Engineer: The starting design is a 63-residue minibinder against a phage antirepressor N-terminal domain-containing protein from Bacillaceae. How does it sit?

Target: MTKQTIVDVPEQKVVAVEKQLVNFNGAEIMAVKANDEKIYVGVKWVCKGIGLSADQMRNERRKIQSDLVLNKGGSNLTLPTNSGIQEVLCIELNYLPLWLAKISITPNMRSNQ

Starting design: MSEEEIRRKRRFLADLFRYYLEKLPLEDLEKVRDFVDNNPDVKRYITEEEKEALEDVLRRKRQ

This is the structural model for those sequences.
């Protein structure tokens, strides 16, 4: 009876197994390995690393969660942090180059043509 | 934001992608390559710097 409660109900199967906050070229970047054997990247740390404002970060989160392709790689992973257990938006490494290419750091419309 | 600032940030992002790739065993790196090759949306938008990073890391690890 109780054994089956730890059996993998697919709904919350993806959890962080290992996390590491690393310094990369002056920015703190969150790397996460999950129990699905995939590597994820913490979205807010990348955004902070390139100097996005709070509004810009919110837009990038919205983009990952609403884009028909990016949302397939986006996941809220539960991570233990210094302030407790929190859900953190992450993006799967396979989708990282797509998101990085689409980050809204391009100039105005002229440079996006 | 200036053109040069945008270019620096894109280079930083491509270097970040390379950093993650270099930590992968070859088997997982091949899966990333297969994913990029078989996902038209990713393939369409991946930057030249990101392509170079993937190819360079693959080349080094296949040796």
């Amino acid at each position: 009876m109780t054994k089956q409660t730890i059996v993998d109900v697919p709904e919350q199967k993806v959890v962080a197994v290992e996390k590491q906050l690393v310094n990369f070229n002056g920015a703190e970047i969150m790397a996460v390995k999950a129990n699905d054997e995939k590597i994820y990247v913490g979205v807010k740390w990348v955004c902070k690393g390139i100097g996005l404002s709070a509004d810009q970060m919110r837009n990038e989160r919205r983009k990952i969660q609403s884009d028909l392709v990016l949302n397939k790689g986006g996941s809220n992973l539960t991570l233990p942090t210094n302030s407790g257990i929190q859900e953190v938006l992450c993006i799967e490494l396979n989708y990282l180059p797509l998101w990085l290419a689409k980050i809204s750091i391009t100039p105005n419309m002229r440079s996006n043509q | 934001m200036s053109e040069e600032e945008i270019r620096r940030k894109r280079r930083f992002l491509a270097d970040l992608f390379r950093y993650y790739l270099e930590k992968l065993p070859l088997e997982d790196l091949e899966k990333v390559r297969d994913f990029v090759d078989n996902n038209p949306d990713v393939k369409r938008y991946i930057t030249e710097e990101e392509k170079e990073a993937l190819e360079d890391v693959l080349r080094r690890k296949r040796q």

Analyst: Its first helix lays Phe12, Leu13, Leu16 and Tyr20 across a hydrophobic target surface that includes Phe24, Ile50, Leu93 and Leu100. Its other helices meet the target around Asn94 to Ala101. All structures and binding effects here are computed, not measured.

Engineer: Binder Asp41 rests against target Val69. Is p.Asp41Glu predicted to help or hurt?

Analyst: It helps, and becomes the reference. Glu41 keeps that contact, adds target Leu98 and forms a salt bridge with target Lys102. The extra methylene probably brings the charge within reach.

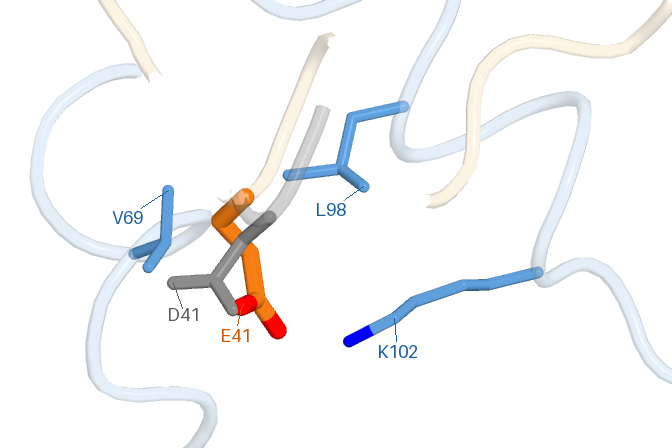
Close-up of p.Asp41Glu with target Val69, Leu98 and Lys102; the old side chain is gray, the new one orange and target residues blue. Each close-up shows one of several predicted models, with close polar atoms joined by dashes; the text goes by what most predictions agree on, which may be fewer bonds.

Engineer: Binder Phe17 lies on target Pro97. Does p.Phe17Tyr leave predicted affinity intact?

Analyst: No, it drops. Tyr17 also touches target Leu93, but the pose shifts and binder Lys9 and Leu13 lose contacts. A hydroxyl may fit poorly in this nonpolar spot.

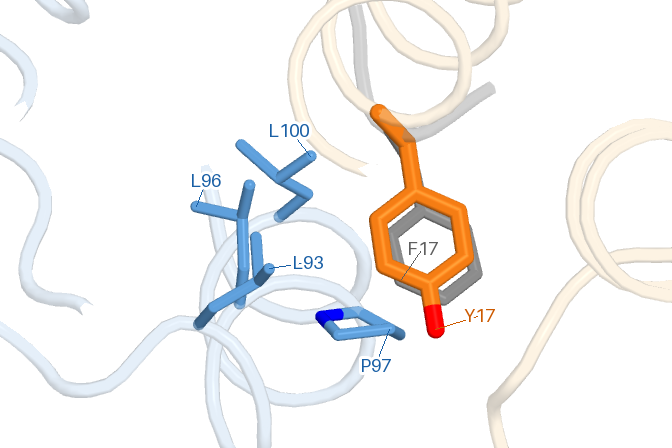
p.Phe17Tyr with target Leu93, Leu96, Pro97 and Leu100.

Engineer: Binder Arg10 hydrogen-bonds to the target backbone at Leu100 and Ile103, and touches Ile105. Is p.Arg10Glu predicted to strengthen or weaken binding?

Analyst: To weaken it greatly, leaving no reliable pose. Glutamate cannot donate hydrogen bonds to backbone carbonyls as arginine can, which may explain the loss.

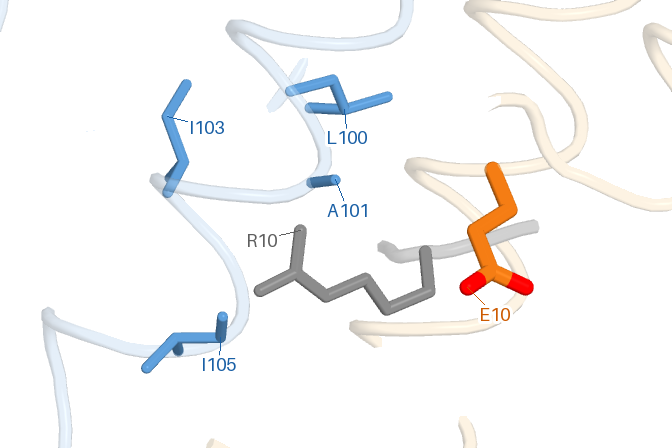
p.Arg10Glu with target Leu100, Ala101, Ile103 and Ile105.

Engineer: Binder Ala53, in the fourth helix, has no consistent target contact. Should p.Ala53Val go into affinity maturation?

Analyst: No, predicted binding falls sharply. Val53 makes no consistent contact either, so the interface doesn't explain it. The branched side chain might disturb the binder's own helix or packing.

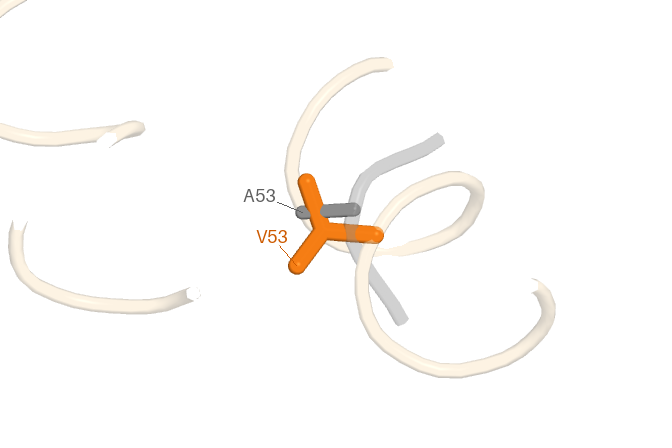
p.Ala53Val, with no target residue close enough to draw.

Engineer: Binder Glu50 leans on target Pro97. Should p.Glu50Asp be avoided?

Analyst: Yes, predicted binding drops steeply, and the model cannot place the binder with confidence. Aspartate is shorter and less suited to helices, and either could matter.

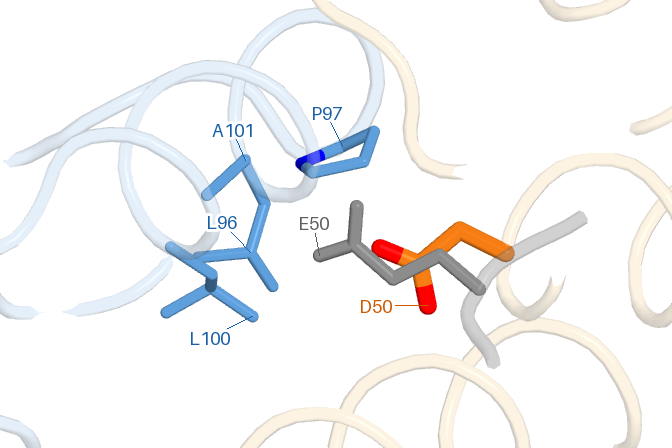
p.Glu50Asp with target Leu96, Pro97, Leu100 and Ala101.

Engineer: Binder Tyr20 covers target Ile29, Ala31, Val41 and Leu93. Does p.Tyr20Asp improve predicted affinity?

Analyst: No, it declines. Asp20 touches only target Leu96. A small charged group is probably a poor replacement for a ring on this hydrophobic patch.

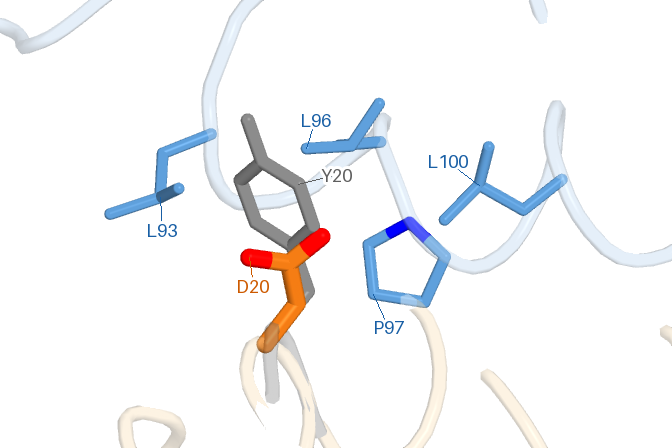
p.Tyr20Asp with target Leu93, Leu96, Pro97 and Leu100, the old binder overlaid on the new pose.

Engineer: Binder Phe35 sits against target Asn94 and Tyr95. Does p.Phe35Tyr help or hurt in the predictions?

Analyst: It helps greatly, giving a new reference. The pose shifts, and Tyr35 lies against target Val69, Leu98 and Lys102, hydrogen-bonding to the lysine. Binder Lys9 also gains a hydrogen bond to the backbone of target Gly51. The hydroxyl likely favors this arrangement by finding a polar partner while the ring stays on nonpolar surface.

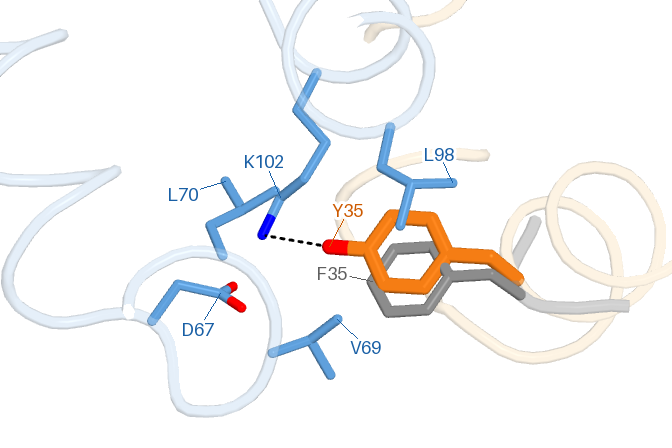
p.Phe35Tyr with target Asp67, Val69, Leu70, Leu98 and Lys102, the old binder overlaid on the new pose.

Engineer: Binder Asn39 grazes target Lys102, while binder Val42 presses on that lysine and Ala101. Do p.Asn39Asp and p.Val42Ala together leave predicted affinity intact?

Analyst: It actually increases, and both edits join the reference. Asp39 forms a salt bridge with target Lys102, despite the like charge of target Asp67 nearby. Ala42 only brushes the target, and binder Ile46 gains a backbone-to-backbone hydrogen bond with target Ala101. Charge pairing or a closer approach could be responsible; neither edit is tested alone.

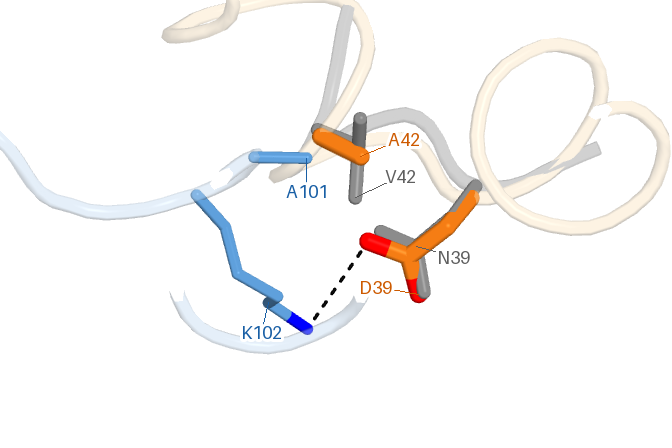
p.Val42Ala and p.Asn39Asp with target Ala101 and Lys102.

Engineer: Binder Leu16 nestles among target Phe24, Val46 and Leu100. Is p.Leu16Glu expected to strengthen or weaken binding?

Analyst: To weaken it severely, with no dependable pose. Burying a carboxylate among these hydrophobic side chains is probably too costly.

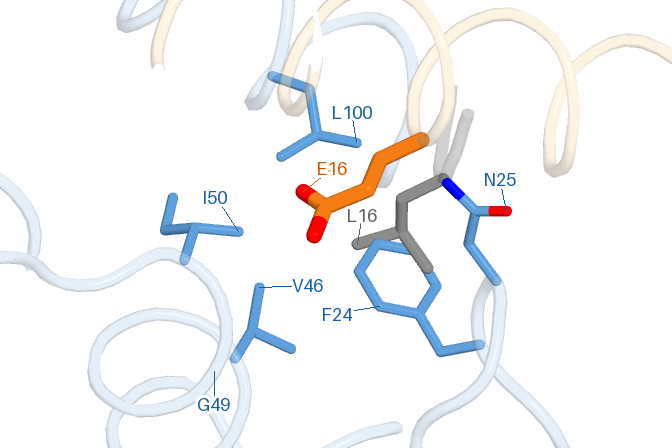
p.Leu16Glu with target Phe24, Asn25, Val46, Gly49, Ile50 and Leu100.

Engineer: Binder Tyr19 touches target Phe24, and binder Asp39 pairs with target Lys102. Should p.Tyr19Glu with p.Asp39Glu go into affinity maturation?

Analyst: No, the pair is predicted to undermine binding badly, and no convincing pose emerges. Losing the aromatic contact could do it, as could misplacing the acid, but their effects can't be separated.

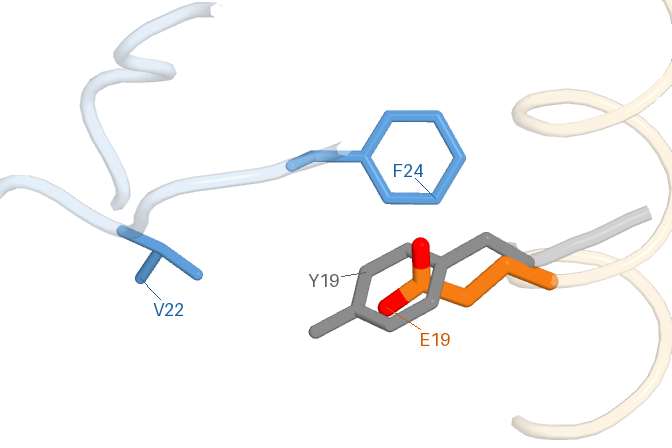
p.Tyr19Glu with target Val22 and Phe24.

Engineer: Binder Met1 has no lasting target contact in the reference. Should p.Met1Gln be avoided?

Analyst: Not necessarily; predicted binding is about the same, so the reference stays. Gln1 just skims target Ile105, Thr106 and Pro107, probably too loosely to matter.

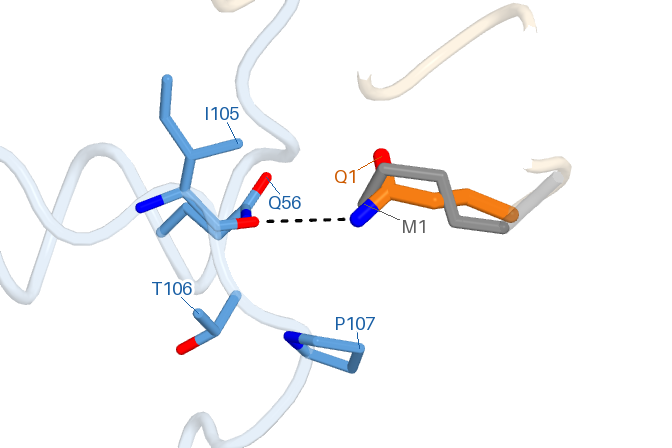
p.Met1Gln with target Gln56, Ile105, Thr106 and Pro107.

Engineer: Binder Phe12 contacts target Phe24, Asn25, Ala27, Gly49 and Ile50. Does p.Phe12Tyr improve computed affinity?

Analyst: No, it holds steady, and the edit isn't kept. Tyr12 retains all those contacts except Ala27. The ring seems to do the work, with the hydroxyl merely tolerated.

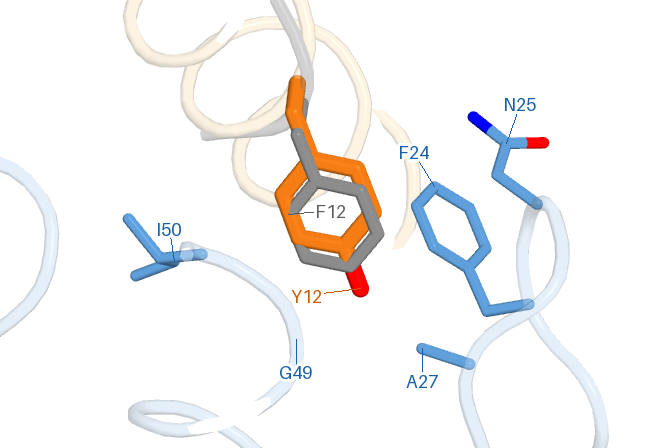
p.Phe12Tyr with target Phe24, Asn25, Ala27, Gly49 and Ile50.

Engineer: Binder Leu24 meets target Asn94, and binder Val32 meets target Pro97 and Leu98. Are p.Leu24Ala and p.Val32Ala together predicted to help or hurt?

Analyst: They hurt. Ala24 loses steady contact, Ala32 scarcely reaches target Leu98, and binder Tyr20 comes off target Val41. Reduced hydrophobic packing is the likely cause, though each edit's share is unknown.

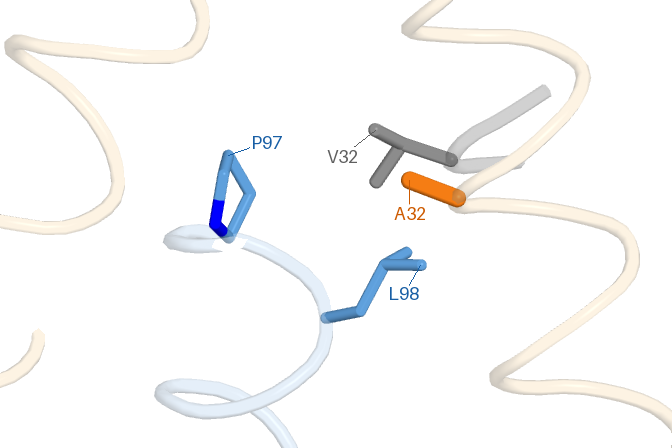
p.Val32Ala with target Pro97 and Leu98.

Engineer: Binder Ile6 only brushes target Ile105. Does p.Ile6Gln leave predicted affinity intact?

Analyst: Yes, it is essentially unchanged, and the reference stands. Gln6 has no regular target contact, suggesting that this edge position contributes little.

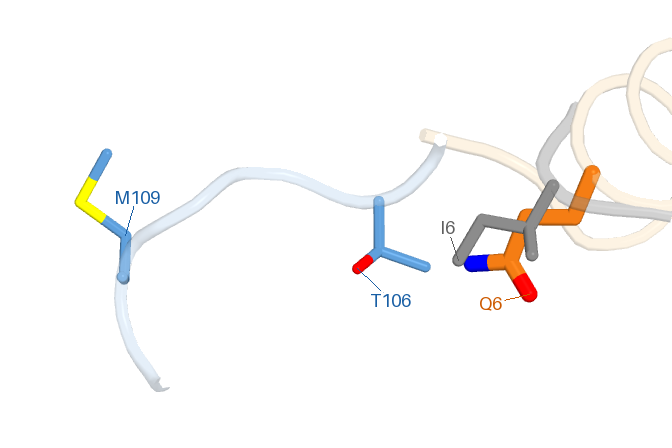
p.Ile6Gln with target Thr106 and Met109.

Engineer: Binder Tyr20 now rests on target Val41, Leu93 and Leu96. Is p.Tyr20Trp predicted to strengthen or weaken binding?

Analyst: To weaken it. Trp20 touches the same three residues, so the contacts offer no explanation. Since aspartate also fares worse, the site may prefer a ring of tyrosine's size and shape.

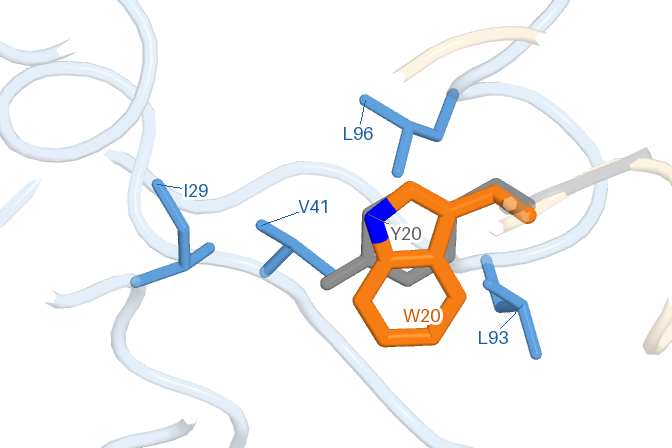
p.Tyr20Trp with target Ile29, Val41, Leu93 and Leu96.

Engineer: Binder Glu41 forms salt bridges with target Lys63 and Lys102, near target Asp67. Binder Tyr45 lies on target Lys102 and Ser104. Should p.Glu41Asp with p.Tyr45Glu go into affinity maturation?

Analyst: They're optional; predicted binding seems unaffected, and they aren't carried forward. Asp41 still touches target Lys102 but loses both salt bridges, while Glu45 keeps its contacts and adds a hydrogen bond to target Ser104. The changes may offset each other, or Glu41 may matter less now that binder Asp39 pairs with Lys102.

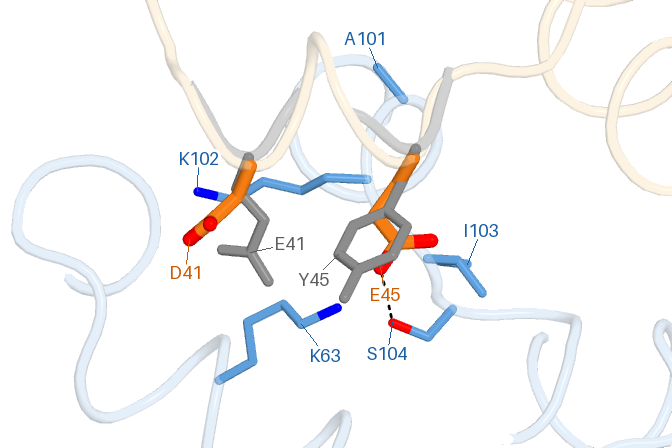
p.Tyr45Glu and p.Glu41Asp with target Lys63, Ala101, Lys102, Ile103 and Ser104.

Engineer: Which design is best overall?

Analyst: The one carrying p.Phe35Tyr, p.Asn39Asp, p.Asp41Glu and p.Val42Ala. It is predicted to bind far better than the start, with a confidently modelled interface.

Final design: MSEEEIRRKRRFLADLFRYYLEKLPLEDLEKVRDYVDNDPEAKRYITEEEKEALEDVLRRKRQ

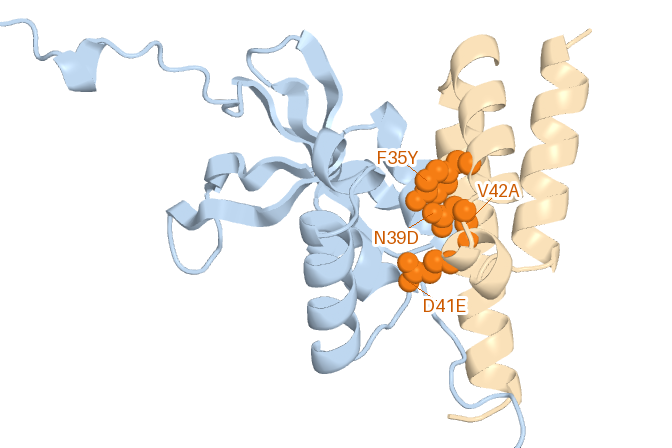
The whole final complex, with the target pale blue, the binder pale orange and side chains that differ from the start as orange spheres.

Engineer: What does this target want from a binder?

Analyst: The predictions favor a hydrophobic first helix: phenylalanine or tyrosine at binder position 12, Leu13, Leu16, Phe17 and Tyr20. These cover the target from Phe24 and Ile50 across to Leu93, Pro97 and Leu100. Binder Tyr19, Leu24 and Val32 look worth keeping, though they change only in paired edits.

Around target Lys102, the predictions favor polar partners: binder Tyr35 for packing and a hydrogen bond, and acids at 39 and 41, alongside a small residue at 42. Binder positions 1 and 6 tolerate glutamine.

They disfavor acids at binder positions 10, 16 and 20, tyrosine at 17 and tryptophan at 20. They also argue against shortening binder Glu50 or enlarging Ala53 to valine, although neither makes steady target contact in the final design.